# Side-chain replacements in a minibinder against a cbb3 cytochrome c oxidase

The target was cytochrome c oxidase Cbb3 from Flavobacteriaceae, possibly just one domain of it. The site combined a largely hydrophobic helical stretch with a more polar region of strands and loops.

Target sequence: MKIKINWGWAMVIAMAAFMTFILQYVYRTLADDTLEHHLVSEDYYKDELYYQHEIDKMNNASKLKENLVVERGDEGMQVTFPSDMEQSKITGIVYFQRPSDNRIDFKKEIVLDKNTMLVVDDKLINGRWNVKVDWKYDDQEYMFKKNLFY

The starting minibinder had 68 residues, mostly in two helices, and no reliably modelled position on the target.

Starting sequence: NPPPHFSPAKMRALFALPIKALSLLPRLRRVVERRRRRGPSEEYDREIARIVAEILSTLIEMIRTMFQ

The two are predicted to dock like this:
Amino acid sequence: MKIKINWGWAMVIAMAAFMTFILQYVYRTLADDTLEHHLVSEDYYKDELYYQHEIDKMNNASKLKENLVVERGDEGMQVTFPSDMEQSKITGIVYFQRPSDNRIDFKKEIVLDKNTMLVVDDKLINGRWNVKVDWKYDDQEYMFKKNLFY
Amino acid sequence: NPPPHFSPAKMRALFALPIKALSLLPRLRRVVERRRRRGPSEEYDREIARIVAEILSTLIEMIRTMFQ
């Protein structure tokens, strides 16, 4: 006796698969708010060695007596470096990454006045931002990451 | 047992309803992304709820059509 394919069963299976796809898409779209916990760059596939290096840099920053501060200012985003670091020796880049739309990601070179940098950019719109500060001071590399709402 | 029955209305629903559901997905995505970029507002939340309700209604109609 050969196996018979039931048309009803075939249609039920196809419909269930389609509905699962639709519901999964809707769920992921609505749950995007949690993507900032798991921001993945376009270079994610190459990140294993970079991730370990970033951890080392963040550990260096965690040992500082004074934390780097990122906060919303009146005209933009303020990044304040530790007061015990000489600003002329601070070099690096501040990255602004939008968890939901990487097309508006941007970066700015660190330029300080009174150990403070004010970031103003047309791409810095309201919403959730991942701020990554990658800097070097006295041949040590540091990294600071913060997710904030601008 | 008799072969499955496909009325003209059921065949139309098997093509039209999936197409309608698929067409709503990009619209939902765009409104959610705009909400993230520009910040939450009652207008965006209302549009998202309407689109989700329409998607769910379409899926329910597919089920009803399939089992009539």
């Amino acid at each position: 006796m050969k196996i018979k394919i039931n048309w009803g069963w075939a249609m039920v299976i196809a419909m269930a698969a389609f509905m699962t796809f639709i519901l999964q898409y809707v769920y992921r779209t609505l749950a995007d708010d949690t993507l900032e916990h798991h921001l993945v760059s376009e270079d994610y596939y190459k990140d294993e060695l970079y991730y370990q290096h970033e951890i080392d840099k963040m550990n260096n920053a965690s040992k500082l007596k004074e934390n780097l501060v990122v906060e919303r200012g009146d005209e933009g985003m303020q990044v304040t470096f530790p007061s015990d670091m000489e600003q002329s020796k601070i070099t690096g880049i501040v990255y602004f990454q939008r968890p939901s739309d990487n097309r508006i990601d941007f970066k700015k070179e660190i330029v300080l006045d009174k150990n403070t940098m004010l970031v103003v950019d047309d791409k810095l719109i309201n919403g959730r931002w991942n701020v990554k500060v990658d800097w070097k001071y006295d041949d040590q590399e540091y990294m600071f990451k913060k997710n904030l709402f601008y | 047992n008799p072969p499955p029955h496909f009325s003209p209305a059921k065949m139309r629903a098997l093509f039209a309803l999936p197409i309608k559901a698929l067409s709503l997905l990009p619209r939902l995505r765009r409104v959610v992304e705009r909400r993230r970029r520009r910040g939450p507002s009652e207008e965006y939340d209302r549009e998202i709820a309407r689109i989700v309700a329409e998607i769910l209604s379409t899926l329910i109609e597919m089920i009803r059509t399939m089992f009539q």

All structures here were predicted by computer, and all outcomes were calculated from their interfaces rather than measured. Every replacement was in the binder, and each design was compared with the parent sequence, meaning the best one up to that point.

## Helix 2 and the end of helix 1

The first design, p.Leu56Ile/p.Met66Val, left predicted affinity about unchanged. Both replacements exchanged one hydrophobic side chain for another in helix 2. The binder could not be placed reliably before or after, so there were no contacts to interpret, and the starting sequence remained the parent.

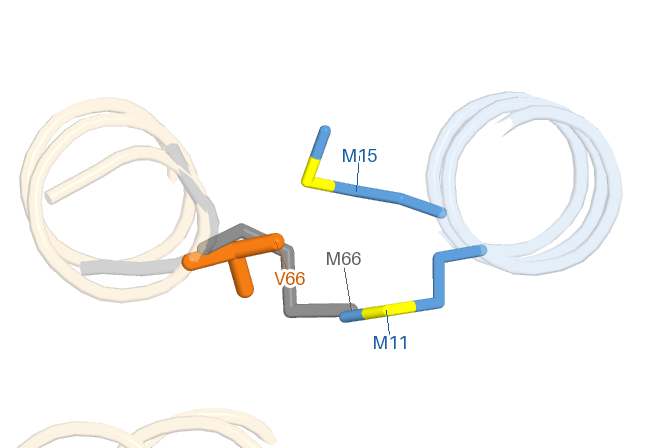
The p.Met66Val replacement near target Met11 and Met15, with the old binder overlaid on the new pose (old side chain gray, new one orange, target residues blue). These views use one predicted model apiece and draw its polar contacts as dashes; only those that persist from model to model count as bonds in the text.

With p.Arg38Trp, at the end of helix 1, predicted affinity increased. The binder now took up a well-defined position, with Trp38 hydrogen bonding to target Gln97 and resting against both that residue and target Lys132. An indole offers a broad face for the aliphatic parts of such side chains, plus a hydrogen-bond donor. Removing a positive charge near the lysine may also have helped. This design became the parent sequence.

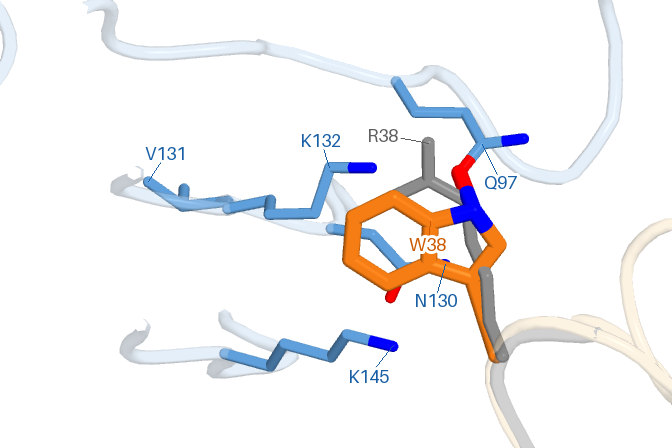
The p.Arg38Trp replacement beside target Gln97, Asn130, Val131 and Lys132, with the old binder overlaid on the new pose.

## The face against the target's helix

The design p.Ala21Lys/p.Leu22Ala/p.Met62Phe/p.Phe67Trp underperformed in silico and was dropped. In the parent, binder Ala21, Leu22 and Met62 had gathered around target Phe18, with Met62 also reaching target Met15, while Phe67 grazed target Val12. The new design had no dependable placement. Added charge, a shortened leucine or bulkier rings could each have disturbed this nonpolar cluster.

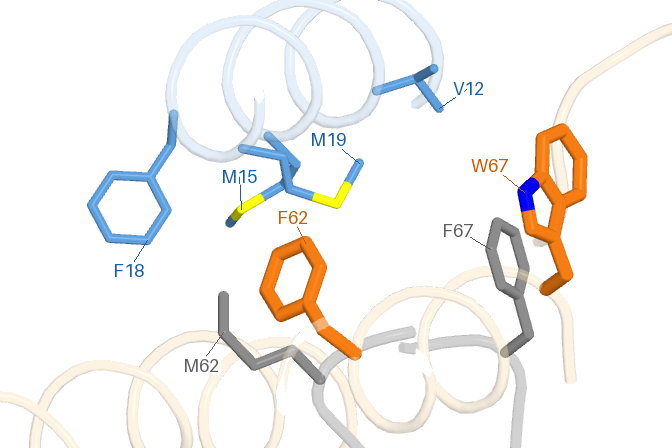
The p.Met62Phe/p.Phe67Trp replacements with target Val12, Met15, Phe18 and Met19.

Predicted affinity was also lower for p.Leu28Lys/p.Arg37Asn, both in helix 1. Binder Leu28 had lain against target Val26 and Thr29, whereas Arg37 only brushed target Tyr50, Tyr51, Glu54 and Lys132. The binding arrangement became uncertain. A charged lysine seemed a poor partner for valine, although its effect could not be separated from that of the asparagine.

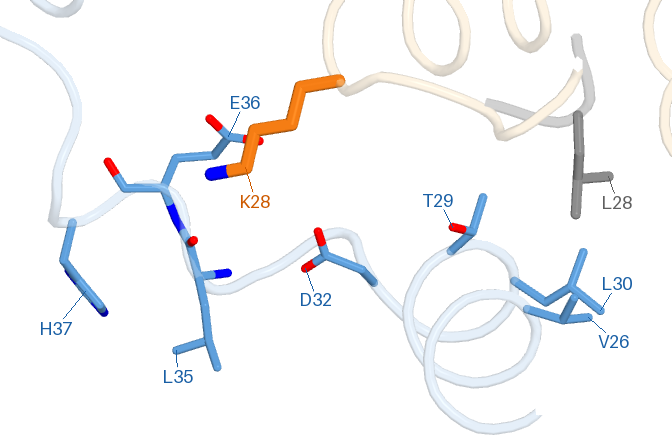
The p.Leu28Lys replacement near target Val26, Thr29 and Leu30, with the variant overlaid on the earlier design's pose.

Next, p.Pro18Met/p.Arg29Ile/p.Arg34His/p.Leu59Tyr scored below the parent. Binder Pro18 had touched target Phe18, and Leu59 had nestled among target Met19, Ile22 and Leu23. Arg29 had made only glancing contacts, but Arg34 had formed a salt bridge with target Asp105 and a hydrogen bond to the target's Arg98 backbone. With polar and nonpolar contacts altered together, and no trustworthy model of the resulting complex, the cause stayed open.

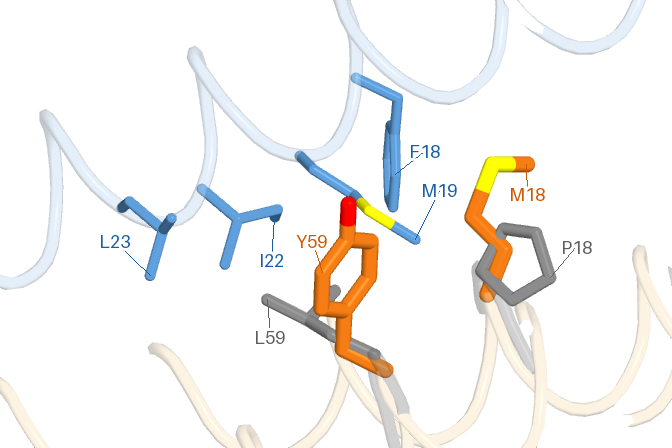
The p.Pro18Met/p.Leu59Tyr replacements near target Phe18, Met19, Ile22 and Leu23, with the variant overlaid on the earlier design's pose.

For p.Pro18Leu/p.Val52Lys/p.Leu59Arg/p.Phe67Leu, predicted affinity decreased, and the parent was kept. The model no longer settled on a binding position. Binder Val52 and Phe67 had been marginal contacts, while Pro18 and Leu59 had sat directly on the target's helix. Arginine at 59 was a plausible culprit, since that patch of methionine, isoleucine and leucine offered nothing to offset a charge.

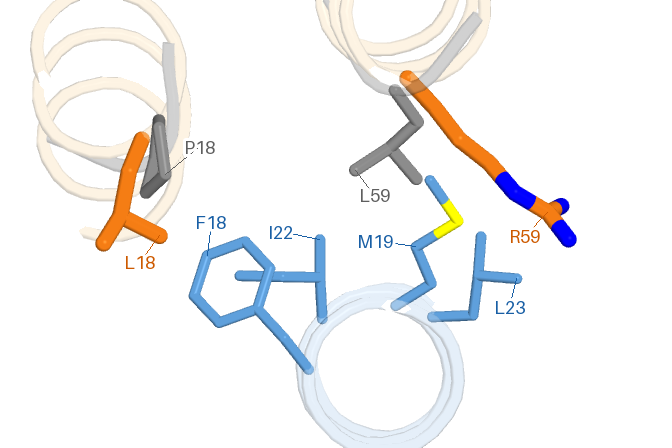
The p.Pro18Leu/p.Leu59Arg replacements near target Phe18, Met19, Ile22 and Leu23, with the variant overlaid on the earlier design's pose.

## Along the two binder helices

The design p.Ile19Gln/p.Val31Ala/p.Glu42Ala/p.Ile60Arg outperformed the parent in silico. None of these positions, two in each helix, touched the target consistently before or after, so contacts did not explain the gain. Alanine favors helices more than valine does, and polar side chains suit exposed positions better than isoleucine, so the benefit may have lain within the binder. All four replacements were carried into the new parent sequence.

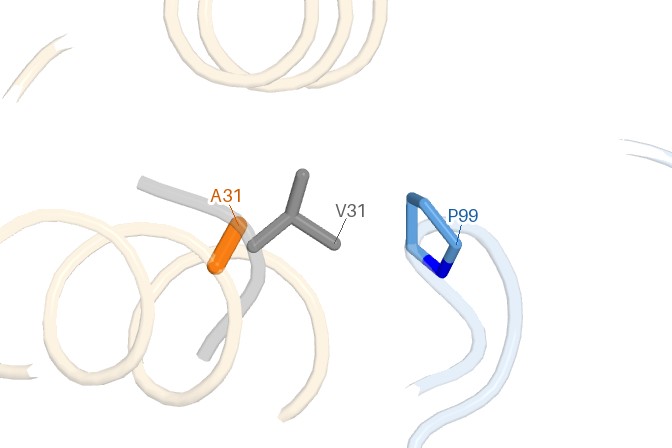
The p.Val31Ala replacement, shown with target Pro99.

Predicted affinity fell sharply with p.Val32Leu/p.Ile48Phe. Binder Val32 had rested on target Thr29, and Ile48, across in helix 2, had just reached target Leu30. Both side chains grew while staying hydrophobic, yet the complex could no longer be modelled with confidence. Their shapes may have fitted poorly, either against the target or between the binder's own helices.

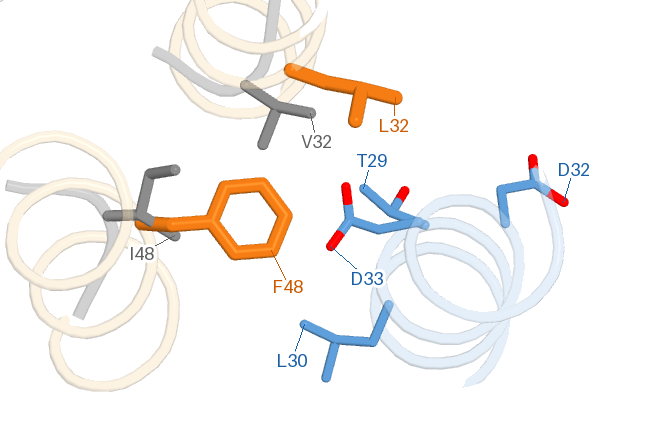
The p.Val32Leu/p.Ile48Phe replacements with target Thr29, Leu30, Asp32 and Asp33.

The pair p.Pro18Trp/p.Ala21Trp scored far below the parent. Both original residues had been small and had pressed against target Phe18, and no reliable placement survived their replacement. Aromatic rings often pair well, but two tryptophans one helical turn apart probably needed more room than this close approach allowed.

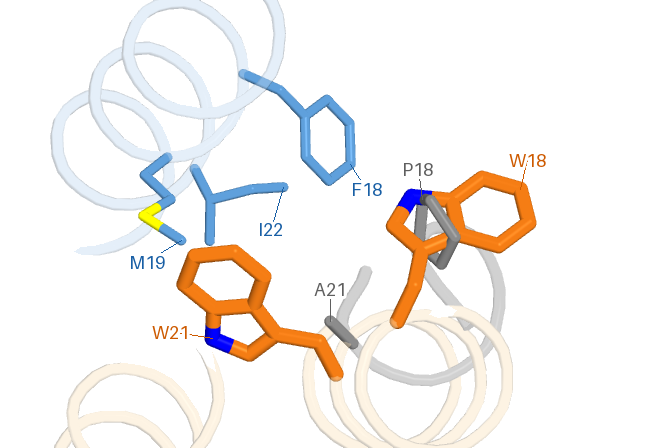
The p.Pro18Trp/p.Ala21Trp replacements with target Phe18, Met19 and Ile22.

With p.Leu28Tyr/p.Val32Ala/p.Tyr44His/p.Ile48Val, predicted affinity was much lower, and the parent again stood. Binder Leu28 and Val32 had together covered target Val26 and Thr29, while Tyr44 and Ile48 lightly touched target Gln97 and Leu30, respectively. The new contacts could not be established. Enlarging one residue while shrinking three may have spoiled the fit through the middle of the interface.

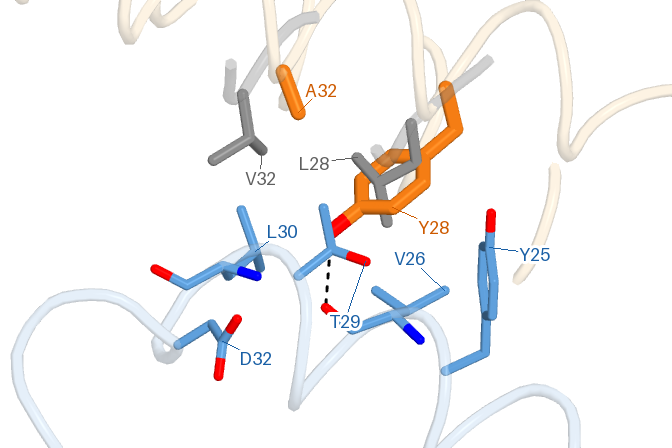
The p.Leu28Tyr/p.Val32Ala replacements with target Tyr25, Val26, Thr29 and Leu30.

The design p.Glu43Asp/p.Glu47Gln scored about level with the parent and was not adopted. Neither helix 2 position had a lasting target contact in either version. Shortening one acidic side chain and neutralizing another apparently mattered little there.

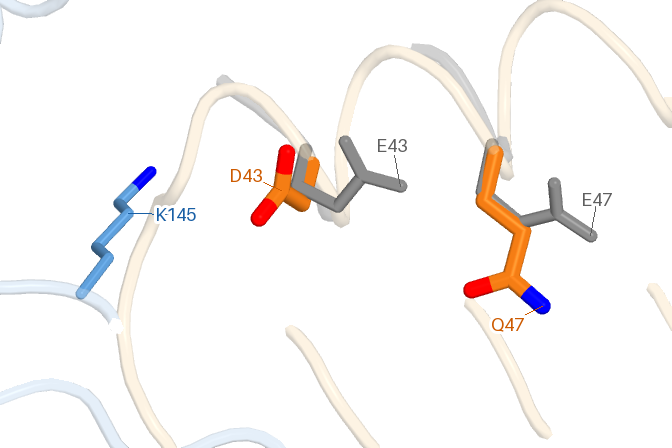
The p.Glu43Asp/p.Glu47Gln replacements and target Lys145, with the old binder overlaid on the new pose.

## Polar contacts and neighboring packing

Reversing a charge in helix 1 with p.Arg34Asp made little difference to predicted affinity. Binder Arg34 had contacted target Gln97 and Asn102, bonded to the Arg98 backbone and paired with Asp105. Asp34 instead touched target Pro99 and hydrogen bonded to the target's Ser100 backbone. Meanwhile, binder Arg37 picked up the contacts with Asn102 and Asp105, and Trp38 traded target Tyr95 for Asn130. Having a neighboring arginine take over the salt bridge probably cushioned the change. The parent kept Arg34.

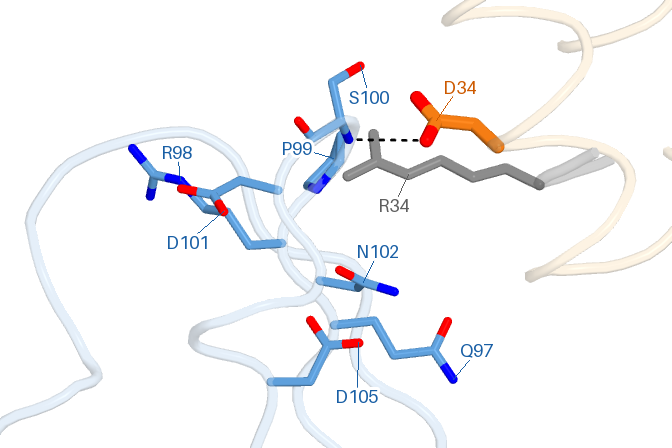
The p.Arg34Asp replacement among target Gln97, Arg98, Pro99, Ser100, Asn102 and Asp105.

Predicted affinity decreased for p.Leu25Gln/p.Val52Ala. Binder Gln25 still lay against target Ile22 and Tyr25, as the leucine had, but Ala52 lost the valine's light touch on target Val26 and Leu30. Binder Leu59 also let go of target Met19, which Met62 now contacted. Keeping the same neighbors need not preserve an interaction, and an amide likely suited that nonpolar surface less well than leucine.

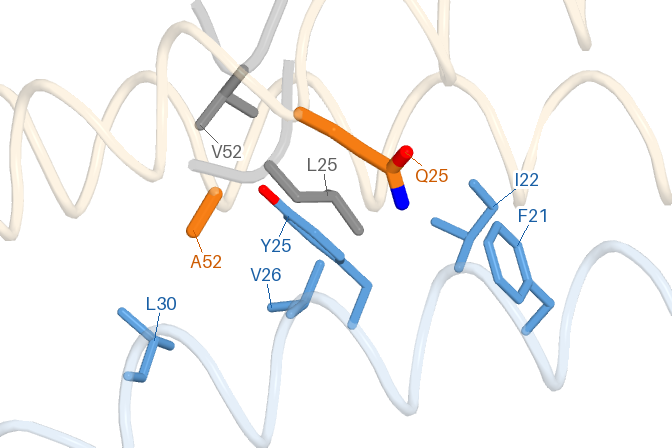
The p.Leu25Gln/p.Val52Ala replacements with target Phe21, Ile22, Tyr25, Val26 and Leu30.

The design p.Arg30Leu/p.Glu43Arg/p.Ile48Thr/p.Met62Asn underperformed badly in silico and could not be positioned reliably. Binder Arg30 had hydrogen bonded to target Asn102, which a leucine side chain cannot do. Met62 had covered target Met15 and Phe18, a poor setting for a short, polar asparagine. Ile48 had been a marginal contact and Glu43 not a steady one. Several mismatches may have added up.

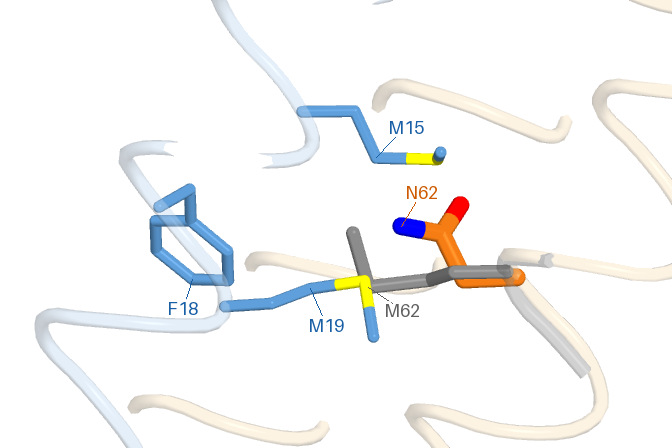
The p.Met62Asn replacement near target Met15, Phe18 and Met19, with the variant overlaid on the earlier design's pose.

Restoring four starting residues through p.Gln19Ile/p.Ala31Val/p.Trp38Arg/p.Ala42Glu lowered predicted affinity, so the parent stayed. Binder positions 19, 31 and 42 still had no steady target partners. Trp38 had spanned target Tyr95, Gln97 and Lys132, whereas Arg38 kept only Gln97 of these and formed a salt bridge with target Asp105. Together with the earlier single replacement, this suggested that broad aromatic packing was worth more here than an ion pair.

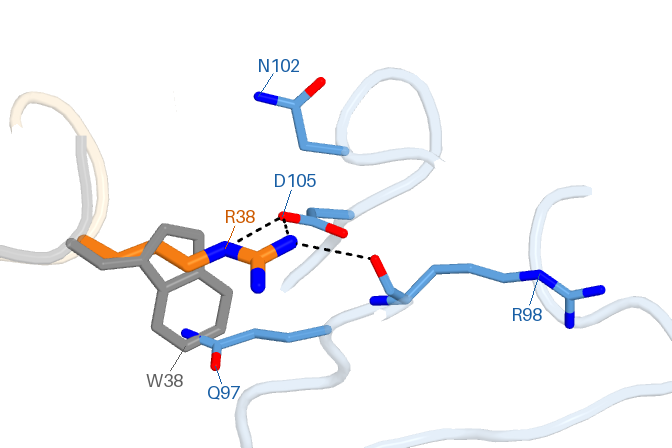
The p.Trp38Arg replacement near target Gln97, Arg98, Asn102 and Asp105, with the old binder overlaid on the new pose.

## The N-terminal loop and the helix edges

Predicted affinity was lower with p.Phe6Leu/p.Val32Ile/p.Arg36Tyr/p.Leu59Gln. In the binder's N-terminal loop, Phe6 had rested on target Gly8 and Met11, but Leu6 only skimmed Met11. Binder Gln59 retained target Met19 and Ile22 and bonded to the Met19 backbone, while losing Leu23. Elsewhere, Ile32 added target Leu30 and Asp33, Tyr36 reached target Glu36, and the binder's N-terminus met target Trp7. These additions apparently failed to offset the poorer hydrophobic packing.

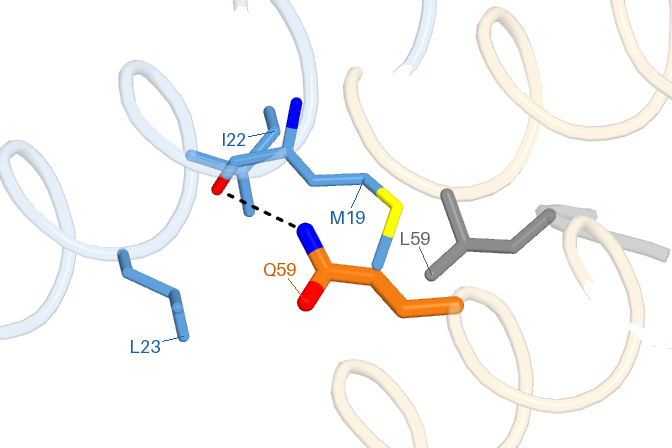
The p.Leu59Gln replacement with target Met19, Ile22 and Leu23.

The design p.Leu28Tyr/p.Arg36Gln scored below the parent and was set aside. Binder Tyr28 kept the leucine's contacts with target Val26 and Thr29, added target Tyr25 and hydrogen bonded to the Val26 backbone. Gln36 grazed target Thr29 and Asp32, where the arginine had no steady partner. Farther away, binder Met62 replaced Leu59 on target Met19, and Met66 lost target Met11. The larger ring may have shifted the binder, trading distant packing for local gains.

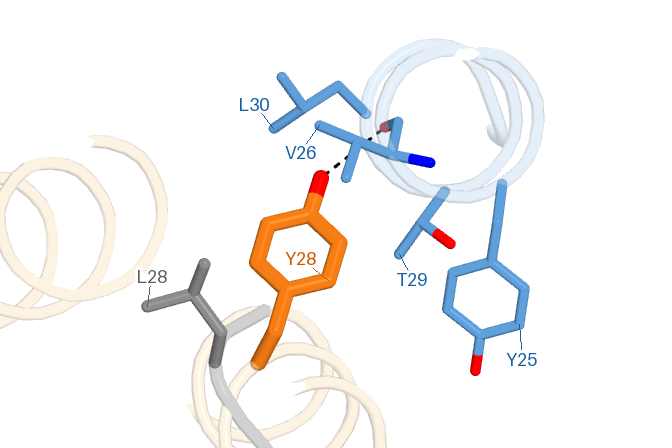
The p.Leu28Tyr replacement with target Tyr25, Val26, Thr29 and Leu30.

With p.Pro18Ser/p.Arg37Asp, predicted affinity increased substantially. Binder Ser18 stayed against target Phe18, as the proline had. Arg37 had lacked a steady partner in the parent, but Asp37 formed a salt bridge with target Lys107, lay against target Tyr95 and made a backbone hydrogen bond to target Lys132. An acid plausibly suited this lysine-bearing surface, while serine may have eased the helix without adding bulk; neither was tested alone.

Elsewhere in that model, binder Phe6 gained target Val12 and Arg29 bonded to target Thr29. Binder Met66 lost target Met11, and Arg36 came near the like charge of target Lys107. Both replacements were kept.

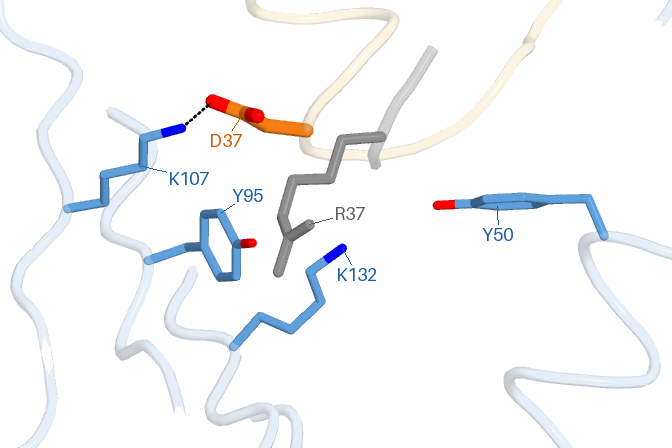
The p.Arg37Asp replacement with target Tyr50, Tyr95, Lys107 and Lys132.

## The interface as a whole

That design was the best overall, with a confidently modelled interface and a predicted affinity far higher than the start's. It carried p.Pro18Ser/p.Ile19Gln/p.Val31Ala/p.Arg37Asp/p.Arg38Trp/p.Glu42Ala/p.Ile60Arg.

Final sequence: NPPPHFSPAKMRALFALSQKALSLLPRLRRAVERRRDWGPSAEYDREIARIVAEILSTLREMIRTMFQ

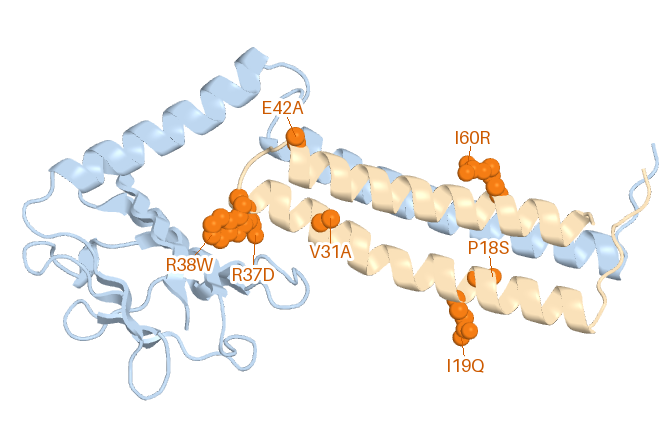
The whole final complex, with the target pale blue, the binder pale orange and side chains that differ from the start as orange spheres.

Along the target's helix, from Val12 to Thr29, the predictions favored mostly nonpolar partners: binder Phe6, Leu22, Leu25, Leu28, Val32, Leu59, Met62 and Met66, with small residues at 18 and 21 beside target Phe18. Designs that introduced bulky rings, charges or amides on this face scored lower, as did every design replacing Ile48, despite its slight target contact. These replacements came in groups, so the individual preferences remained inferences.

At the target's strands, the best-supported choice was tryptophan at binder position 38, spread across target Tyr95, Gln97 and Lys132. The predictions also favored the design pairing an acid at 37 with target Lys107. Binder Arg30, Arg34 and Arg35 supplied polar contacts to target Asn102, Asp105 and Asp33, respectively, although Arg34 was replaceable while Arg37 could stand in. Overall, the predictions favored snug hydrophobic packing on the helix and an aromatic anchor with matched charges on the strands, and disfavored giving up that packing for an extra hydrogen bond or salt bridge.